A phenylalanine in a loop, next to helices that mix small, greasy and charged side chains, is the most distinctive residue of this site. The target is a CdiI immunity protein domain-containing protein from Streptomyces, and the binder is a 118-residue nanobody.

Target sequence: MDDDRVIMARARMHLVPAVLALANPPWQRGVWLDPEVFEDLEYVIHTLFDDFCDAEHPERYLGIGLRSEEEVALLRELDRALTVAGAQAPGGFDAEMLRVEGWPEVVAVAGRLAQVMVGNDLGEILALHEARGAAEA

Starting nanobody: EVQLVESGGGLVQPGGSLTLSCAASGFTDDPYDMAWYRQAPGKKRELVAAIIGEDYESYMDSVKGRFTISRDNAKNSVYLQMNSLRAEDTAVYYCARFESHFFFLRSWGQGTLVTVSS

In silico complex, binder last:
């Protein structure tokens, strides 16, 4: 049944860019702080916690938006880092949060998660390609 | 509504120790994420230590190894053990509850003053 693959692909189309944005300080400064652009920190947070995953309970999304236990564990670590950074900037998701002591850890964990997620997505693409080649032979 | 009451502040010499307590009342839900903040005169309020979820602890760099946050769920209380106190630790200390889901503070206590002076 390909319904599960479509669900995963739709989720990954939103989750991977959100994680990549968290891993990218020049993007954060250039895009999130531009009032003419809709993407900001709040949008990225809602993507991870509300719309396409629940970083507080990432195990629930294994097979839905997350491909492995490693992704689950890293997303849990990212949630902890985001929570610490948020506590250092009480008052919400604004430019102050990008400057707190805990923000470099958010960036670092997001980078590790992004690398694992992209690797797993490429592995899935390769597996699909190999299955198609075998069927056509 | 959650009410938070801090206690245990006072005057202490450099190198001394204090234990701050935060009693919470009016709970209807779990206080998953709790933190201690401090504010020195003329300075911004800053996070000192947080306890996230069941037992994950985080500390600002300047207090690591000197301060310990802990929680007693049976007493609805959070503590900050402060050792090796320095003059720069002088501040009003606030207990806070925050919602990790949205990274916002939900409520503050009234604060307890810690003065580290010879």
């Amino acid at each position: 049944m390909d319904d599960d693959r479509v669900i995963m692909a739709r989720a990954r189309m939103h989750l991977v860019p959100a994680v990549l944005a968290l891993a990218n300080p020049p993007w954060q400064r250039g895009v999130w702080l531009d009032p003419e652009v809709f993407e900001d920190l709040e949008y990225v947070i809602h993507t991870l916690f509300d719309d396409f995953c629940d970083a507080e309970h990432p195990e629930r999304y294994l097979g839905i938006g997350l491909r492995s236990e490693e992704e689950v564990a890293l997303l849990r670590e990212l949630d902890r880092a985001l929570t610490v950074a948020g506590a250092q900037a009480p008052g919400g998701f604004d430019a102050e949060m990008l400057r707190v002591e805990g923000w470099p850890e958010v960036v670092a964990v997001a980078g590790r998660l992004a690398q694992v997620m992209v690797g797993n997505d490429l592995g899935e693409i390769l597996a699909l390609h190999e299955a198609r080649g075998a069927a056509e032979a | 509504e959650v009410q938070l009451v801090e206690s245990g502040g006072g005057l202490v010499q450099p190198g001394g120790s204090l234990t701050l307590s935060c009693a919470a009342s009016g709970f209807t839900d779990d206080p998953y994420d709790m933190a201690w903040y401090r504010q020195a005169p003329g300075k911004k309020r800053e996070l000192v230590a947080a306890i996230i979820g069941e037992d994950y602890e985080s500390y600002m760099d300047s207090v690591k190894g000197r301060f310990t946050i802990s929680r007693d769920n049976a007493k609805n209380s959070v503590y900050l053990q402060m050792n090796s106190l320095r003059a720069e630790d002088t501040a009003v200390y606030y207990c806070a509850r925050f919602e990790s889901h949205f990274f916002f503070l939900r409520s503050w206590g009234q604060g307890t003053l810690v003065t580290v002076s010879s």

Numbering is sequential along each chain rather than Kabat or IMGT, and all replacements are in the binder. Every structure and change in binding here is predicted, with nothing measured.

Y56S in CDR2 with F104G in CDR3 likely makes a looser binder than the starting design, our current lead. Two aromatic rings go, but neither design docks convincingly, so contacts cannot explain why.

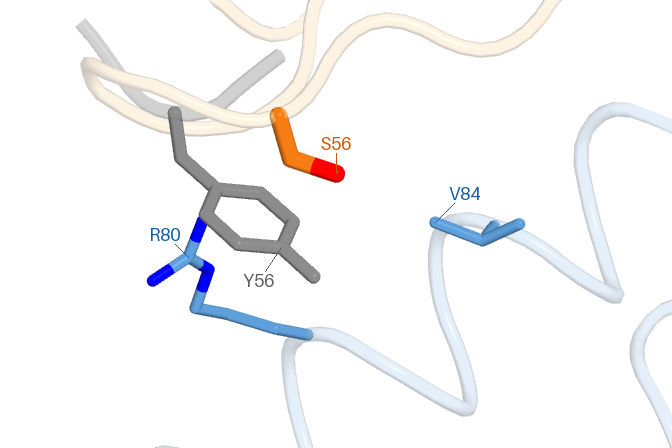
Y56S near target Arg80 and Val84, with the old side chain gray, the new one orange and target residues blue. Only one of the repeated predictions is pictured each time, with dashes for its possible hydrogen bonds; the discussion ignores those that don't recur across predictions.

When introduced into CDR3, F103R and F104L impair predicted binding. Two phenylalanines give way to a charge and a smaller hydrophobe, again without a reliable pose to interpret.

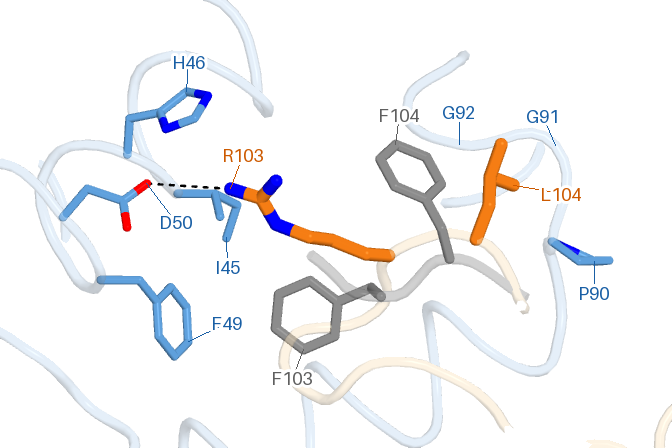
F103R and F104L near target Ile45, Phe49, Asp50 and Pro90.

I52T, applied to CDR2, yields a looser binder in the model. Threonine is smaller and more polar, so this position may prefer a hydrophobe, though the placement remains uncertain.

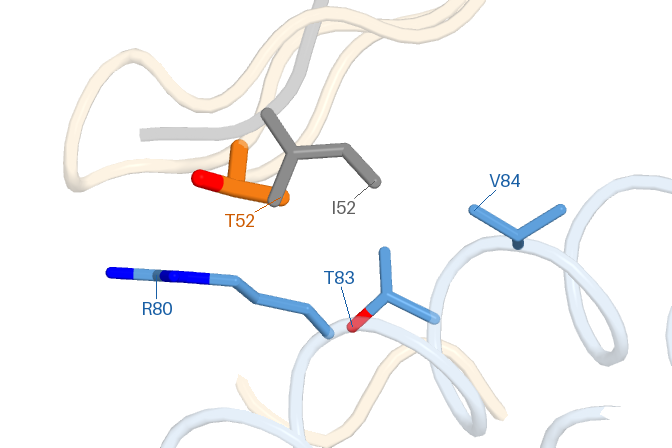
I52T near target Arg80, Thr83 and Val84.

F103W, F104L and L105F are expected to leave binding about as it is. Reshuffling these CDR3 hydrophobes does not settle the pose, and the starting design stays.

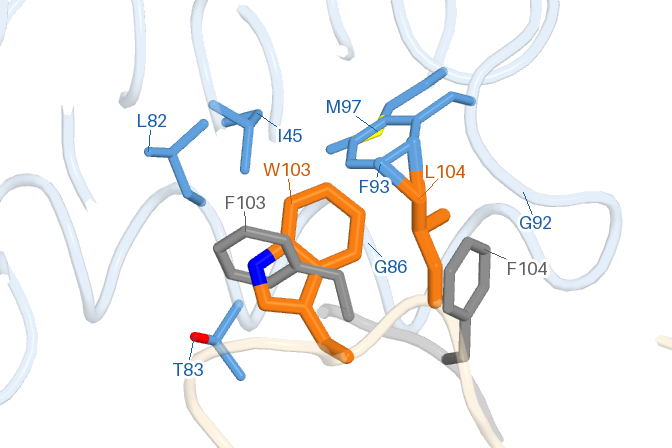
F103W and F104L near target Ile45, Phe93 and Met97.

S58R in CDR2 seems to hurt predicted binding. The long, positive side chain brings no dependable docking geometry, so the cause is unclear.

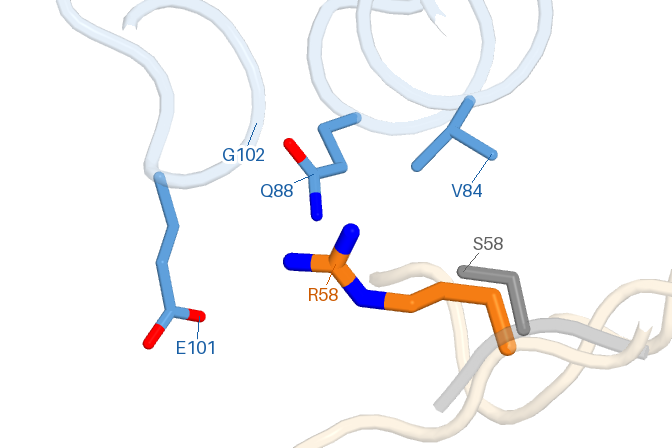
S58R near target Val84, Gln88 and Glu101.

Following S58Y, computed binding is greatly enhanced. A credible pose appears, with binder Tyr58 resting against target Val84 and hydrogen bonding to Gln88. Length alone seems insufficient, given the arginine result; a ring tipped with a hydroxyl probably suits this partly greasy, partly polar stretch of helix. This mutant becomes the current lead.

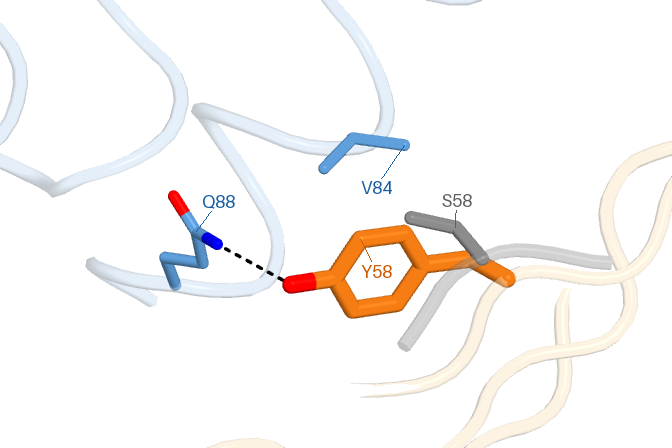
S58Y near target Val84 and Gln88.

F98V, F102L and F103V in CDR3 likely make a looser binder than the current lead. Binder Val98 still meets target Ala87, but position 102 lets go of Ile45, and position 103 leaves Ile45, Phe49 and Met97 for Gly86 and Ala87. As the pose moves, binder His101 gains target Ile45 and loses its backbone hydrogen bond to Glu56. The smaller side chains may together cover the hydrophobic patch less well.

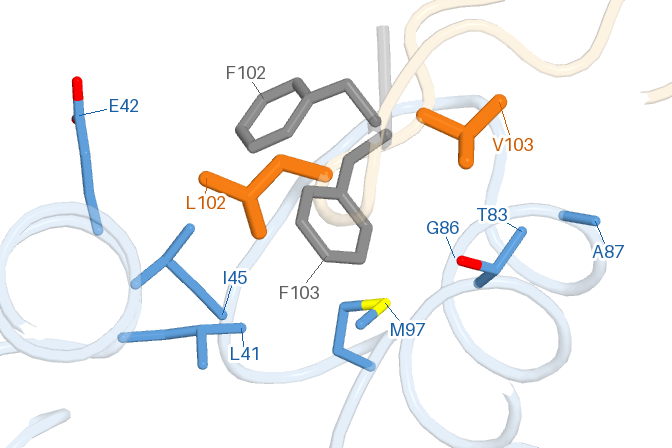
F103V and F102L near target Ile45, Gly86, Ala87 and Met97.

Introduced together, Y56R, S100R and H101P severely impair predicted binding. In the current lead, Tyr56 lies against target Arg80, Ser100 grazes Glu56, and His101 contacts Phe49 while making a backbone hydrogen bond to Glu56. The mutant has no trustworthy pose. Arginine facing arginine could repel, and proline lacks a backbone NH, but the blame cannot be assigned.

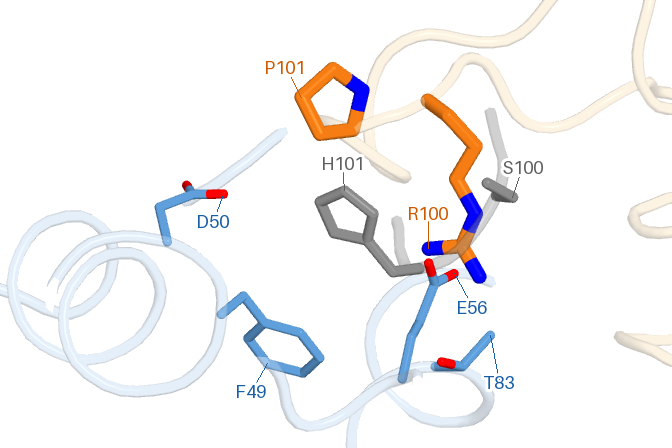
H101P and S100R laid onto the earlier design's pose, near target Phe49, Asp50, Glu56 and Thr83.

F102R, F103P and F104G, applied to CDR3, yield a tighter predicted binder. Binder Arg102 keeps the contact with target Ile45 and adds a salt bridge to Asp50, a natural job for a long chain with a charged tip. Pro103 retains target Met97 and trades Ile45 and Phe49 for Gly92 and Phe93. Position 104 gives up target Phe93 for a hydrogen bond between its own backbone and that of Ala89.

The binder also repositions: its Phe98 reaches target Thr83, and its His101 meets Ile45 and hydrogen bonds to Asp79, losing the bond to Glu56. Proline and glycine may let CDR3 turn more snugly, but the credit belongs to the trio, which is carried forward.

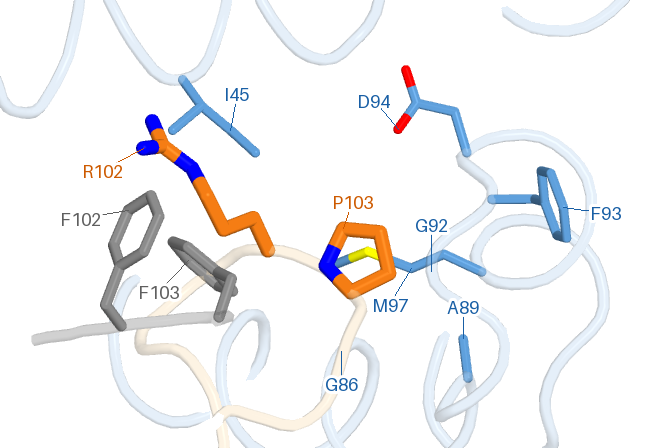
F103P and F102R, with the old binder laid onto the new pose, near target Ile45, Gly92, Phe93 and Met97.

I52L, E54D and D55G in CDR2 are expected to leave binding roughly unchanged. Binder Leu52 keeps target Thr83 but drops Val84, Asp54 forms a salt bridge to Arg80 that glutamate did not, and position 55 makes no lasting contact either way. Binder Tyr58 and Met60 gain packing against target Gln88, while Pro103 loses Phe93. Gains and losses may cancel, and the current lead stays.

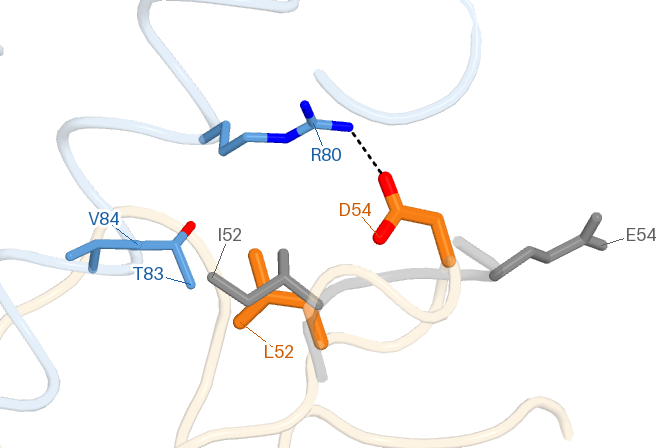
I52L and E54D near target Arg80, Thr83 and Val84.

D33N in CDR1 with E99K in CDR3 seems binding-neutral in the model. Both original residues skim target Thr83; Asn33 still does, while Lys99 makes no stable contact. Target Pro90 exchanges binder Leu105 for Trp108, binder Arg102 loses Ile45, and Gly104 loses its bond to Ala89. The contacts do not explain why this costs so little. Neither replacement is kept.

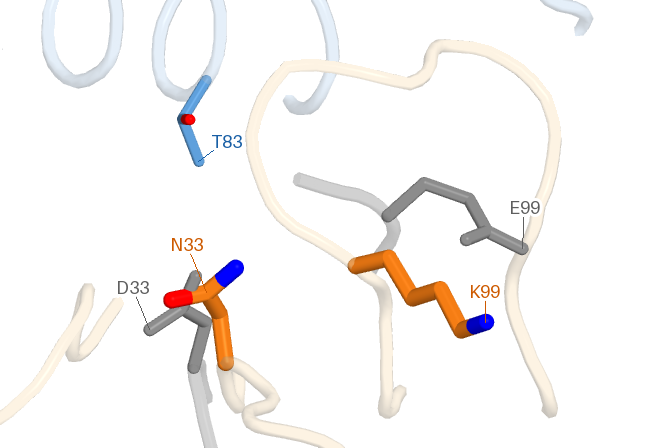
D33N and E99K near target Thr83.

Following Y56F, S100P and R102S, predicted binding is reduced. Binder Phe56 still leans on target Arg80, and position 100 moves its glancing contact from Thr83 to Glu56. Ser102 loses both target Ile45 and the Asp50 salt bridge. Nearby, binder His101 swaps target Leu82 for Ala55, and Pro103 loses Gly92 and Met97. Removing the arginine is a plausible cause, though it is not isolated.

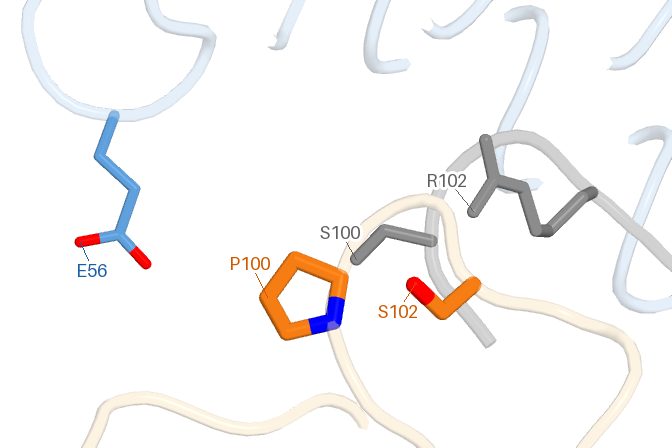
R102S and S100P, with the old binder laid onto the new pose, near target Glu56.

I52L and E54D, this time with Asp55 retained, likely make a tighter binder. Again Leu52 keeps target Thr83 without Val84, and the shorter acid at 54 pairs with Arg80. Binder Tyr58 adds a hydrogen bond to target Glu101, and Met60 settles against Gln88. This becomes the current lead. Only D55G separates it from the earlier triple mutant, so glycine apparently cancels the benefit, perhaps by making CDR2 too flexible.

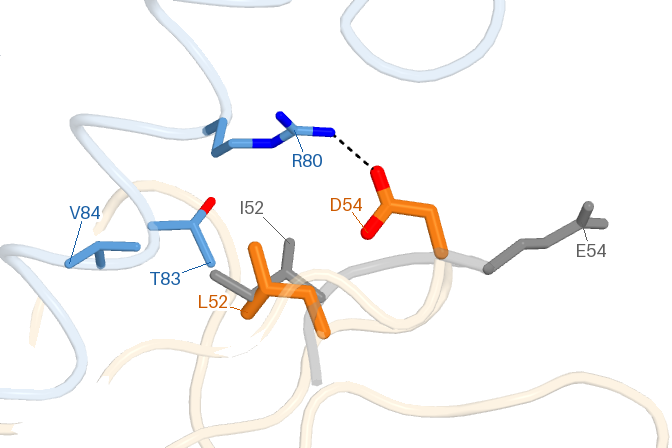
I52L and E54D beside target Arg80, Thr83 and Val84.

When introduced into this binder, E57T in CDR2 and E99K impair modelled binding. Position 57 has no persistent target contact before or after, and position 99 loses its light touch on Thr83. The bond from binder Gly104 to target Ala89 disappears, as in the other E99K mutant, suggesting that lysine disturbs CDR3. That mutant was about neutral, however, so this loss may not be the whole explanation.

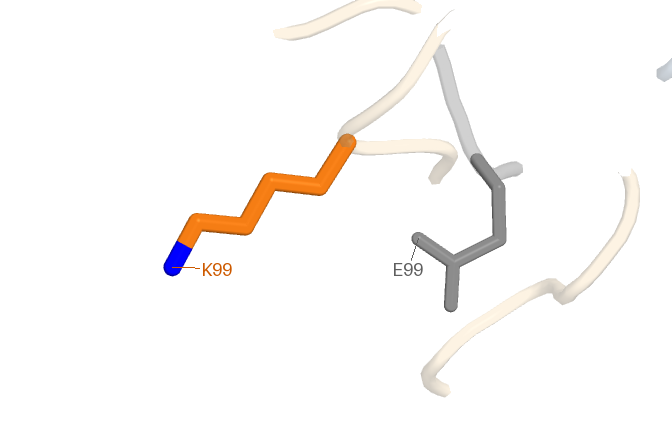
E99K, with the old binder laid onto the new pose and no target residue close enough to draw.

Y56T, applied alone, yields a looser predicted binder. Tyrosine lies against target Arg80, whereas threonine hardly reaches it. Binder Leu52 picks up Arg80, but Tyr58 loses its bond to target Glu101 and Met60 loses Gln88. Since phenylalanine preserved the Arg80 contact, a broad ring is probably what supports it.

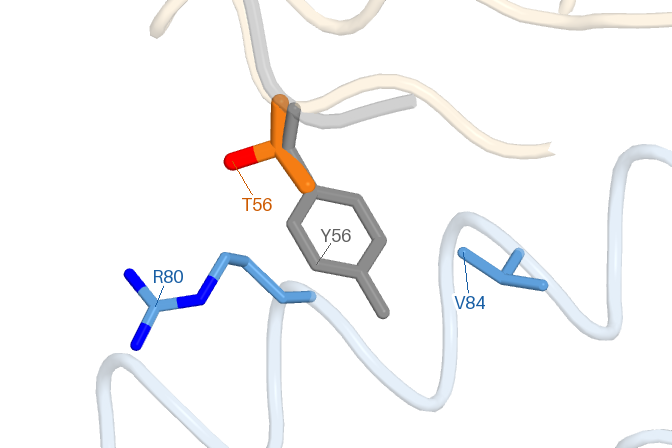
Y56T near target Arg80 and Val84.

The best design overall carries I52L, E54D, S58Y, F102R, F103P and G104 from the F104G replacement. It is predicted to bind far better than the start, with moderate confidence in the interface.

Final nanobody: EVQLVESGGGLVQPGGSLTLSCAASGFTDDPYDMAWYRQAPGKKRELVAAILGDDYEYYMDSVKGRFTISRDNAKNSVYLQMNSLRAEDTAVYYCARFESHRPGLRSWGQGTLVTVSS

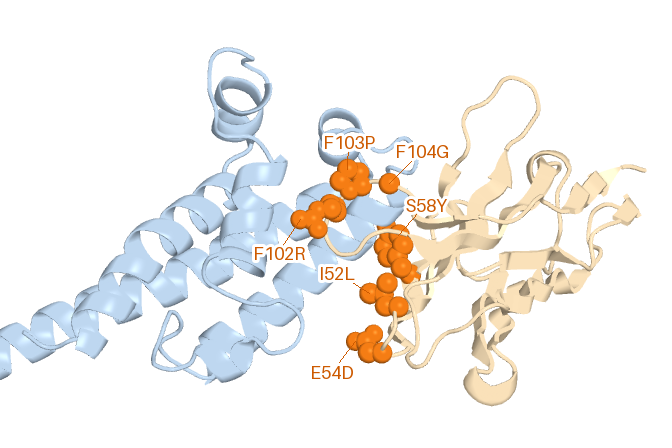
The whole final complex, with the target pale blue, the binder pale orange and side chains that differ from the start as orange spheres.

The predictions most clearly favor tyrosine at binder position 58, facing target Val84, Gln88 and Glu101. Around target Arg80 and Thr83, they favor a ring at 56 and the Leu52/Asp54 pair, with Asp55 retained. In CDR3, they favor Arg102, Pro103 and Gly104 as a unit: a long cation for target Ile45 and Asp50, a compact ring for Phe93 and Met97, and an accessible backbone for Ala89.

Unchanged binder residues complete the modelled interface. His101 sits among target Ile45, Phe49, Asp79 and Leu82, while Phe98, Leu105 and framework Tyr37, Leu47 and Met60 cover the stretch around Ala87, Gln88 and Pro90. The predictions argue against threonine at 52 or 56, arginine at 58 and glycine at 55. With less certainty, because these came in combinations, they also discourage lysine at 99, proline at 100 or 101, and shorter side chains at 102.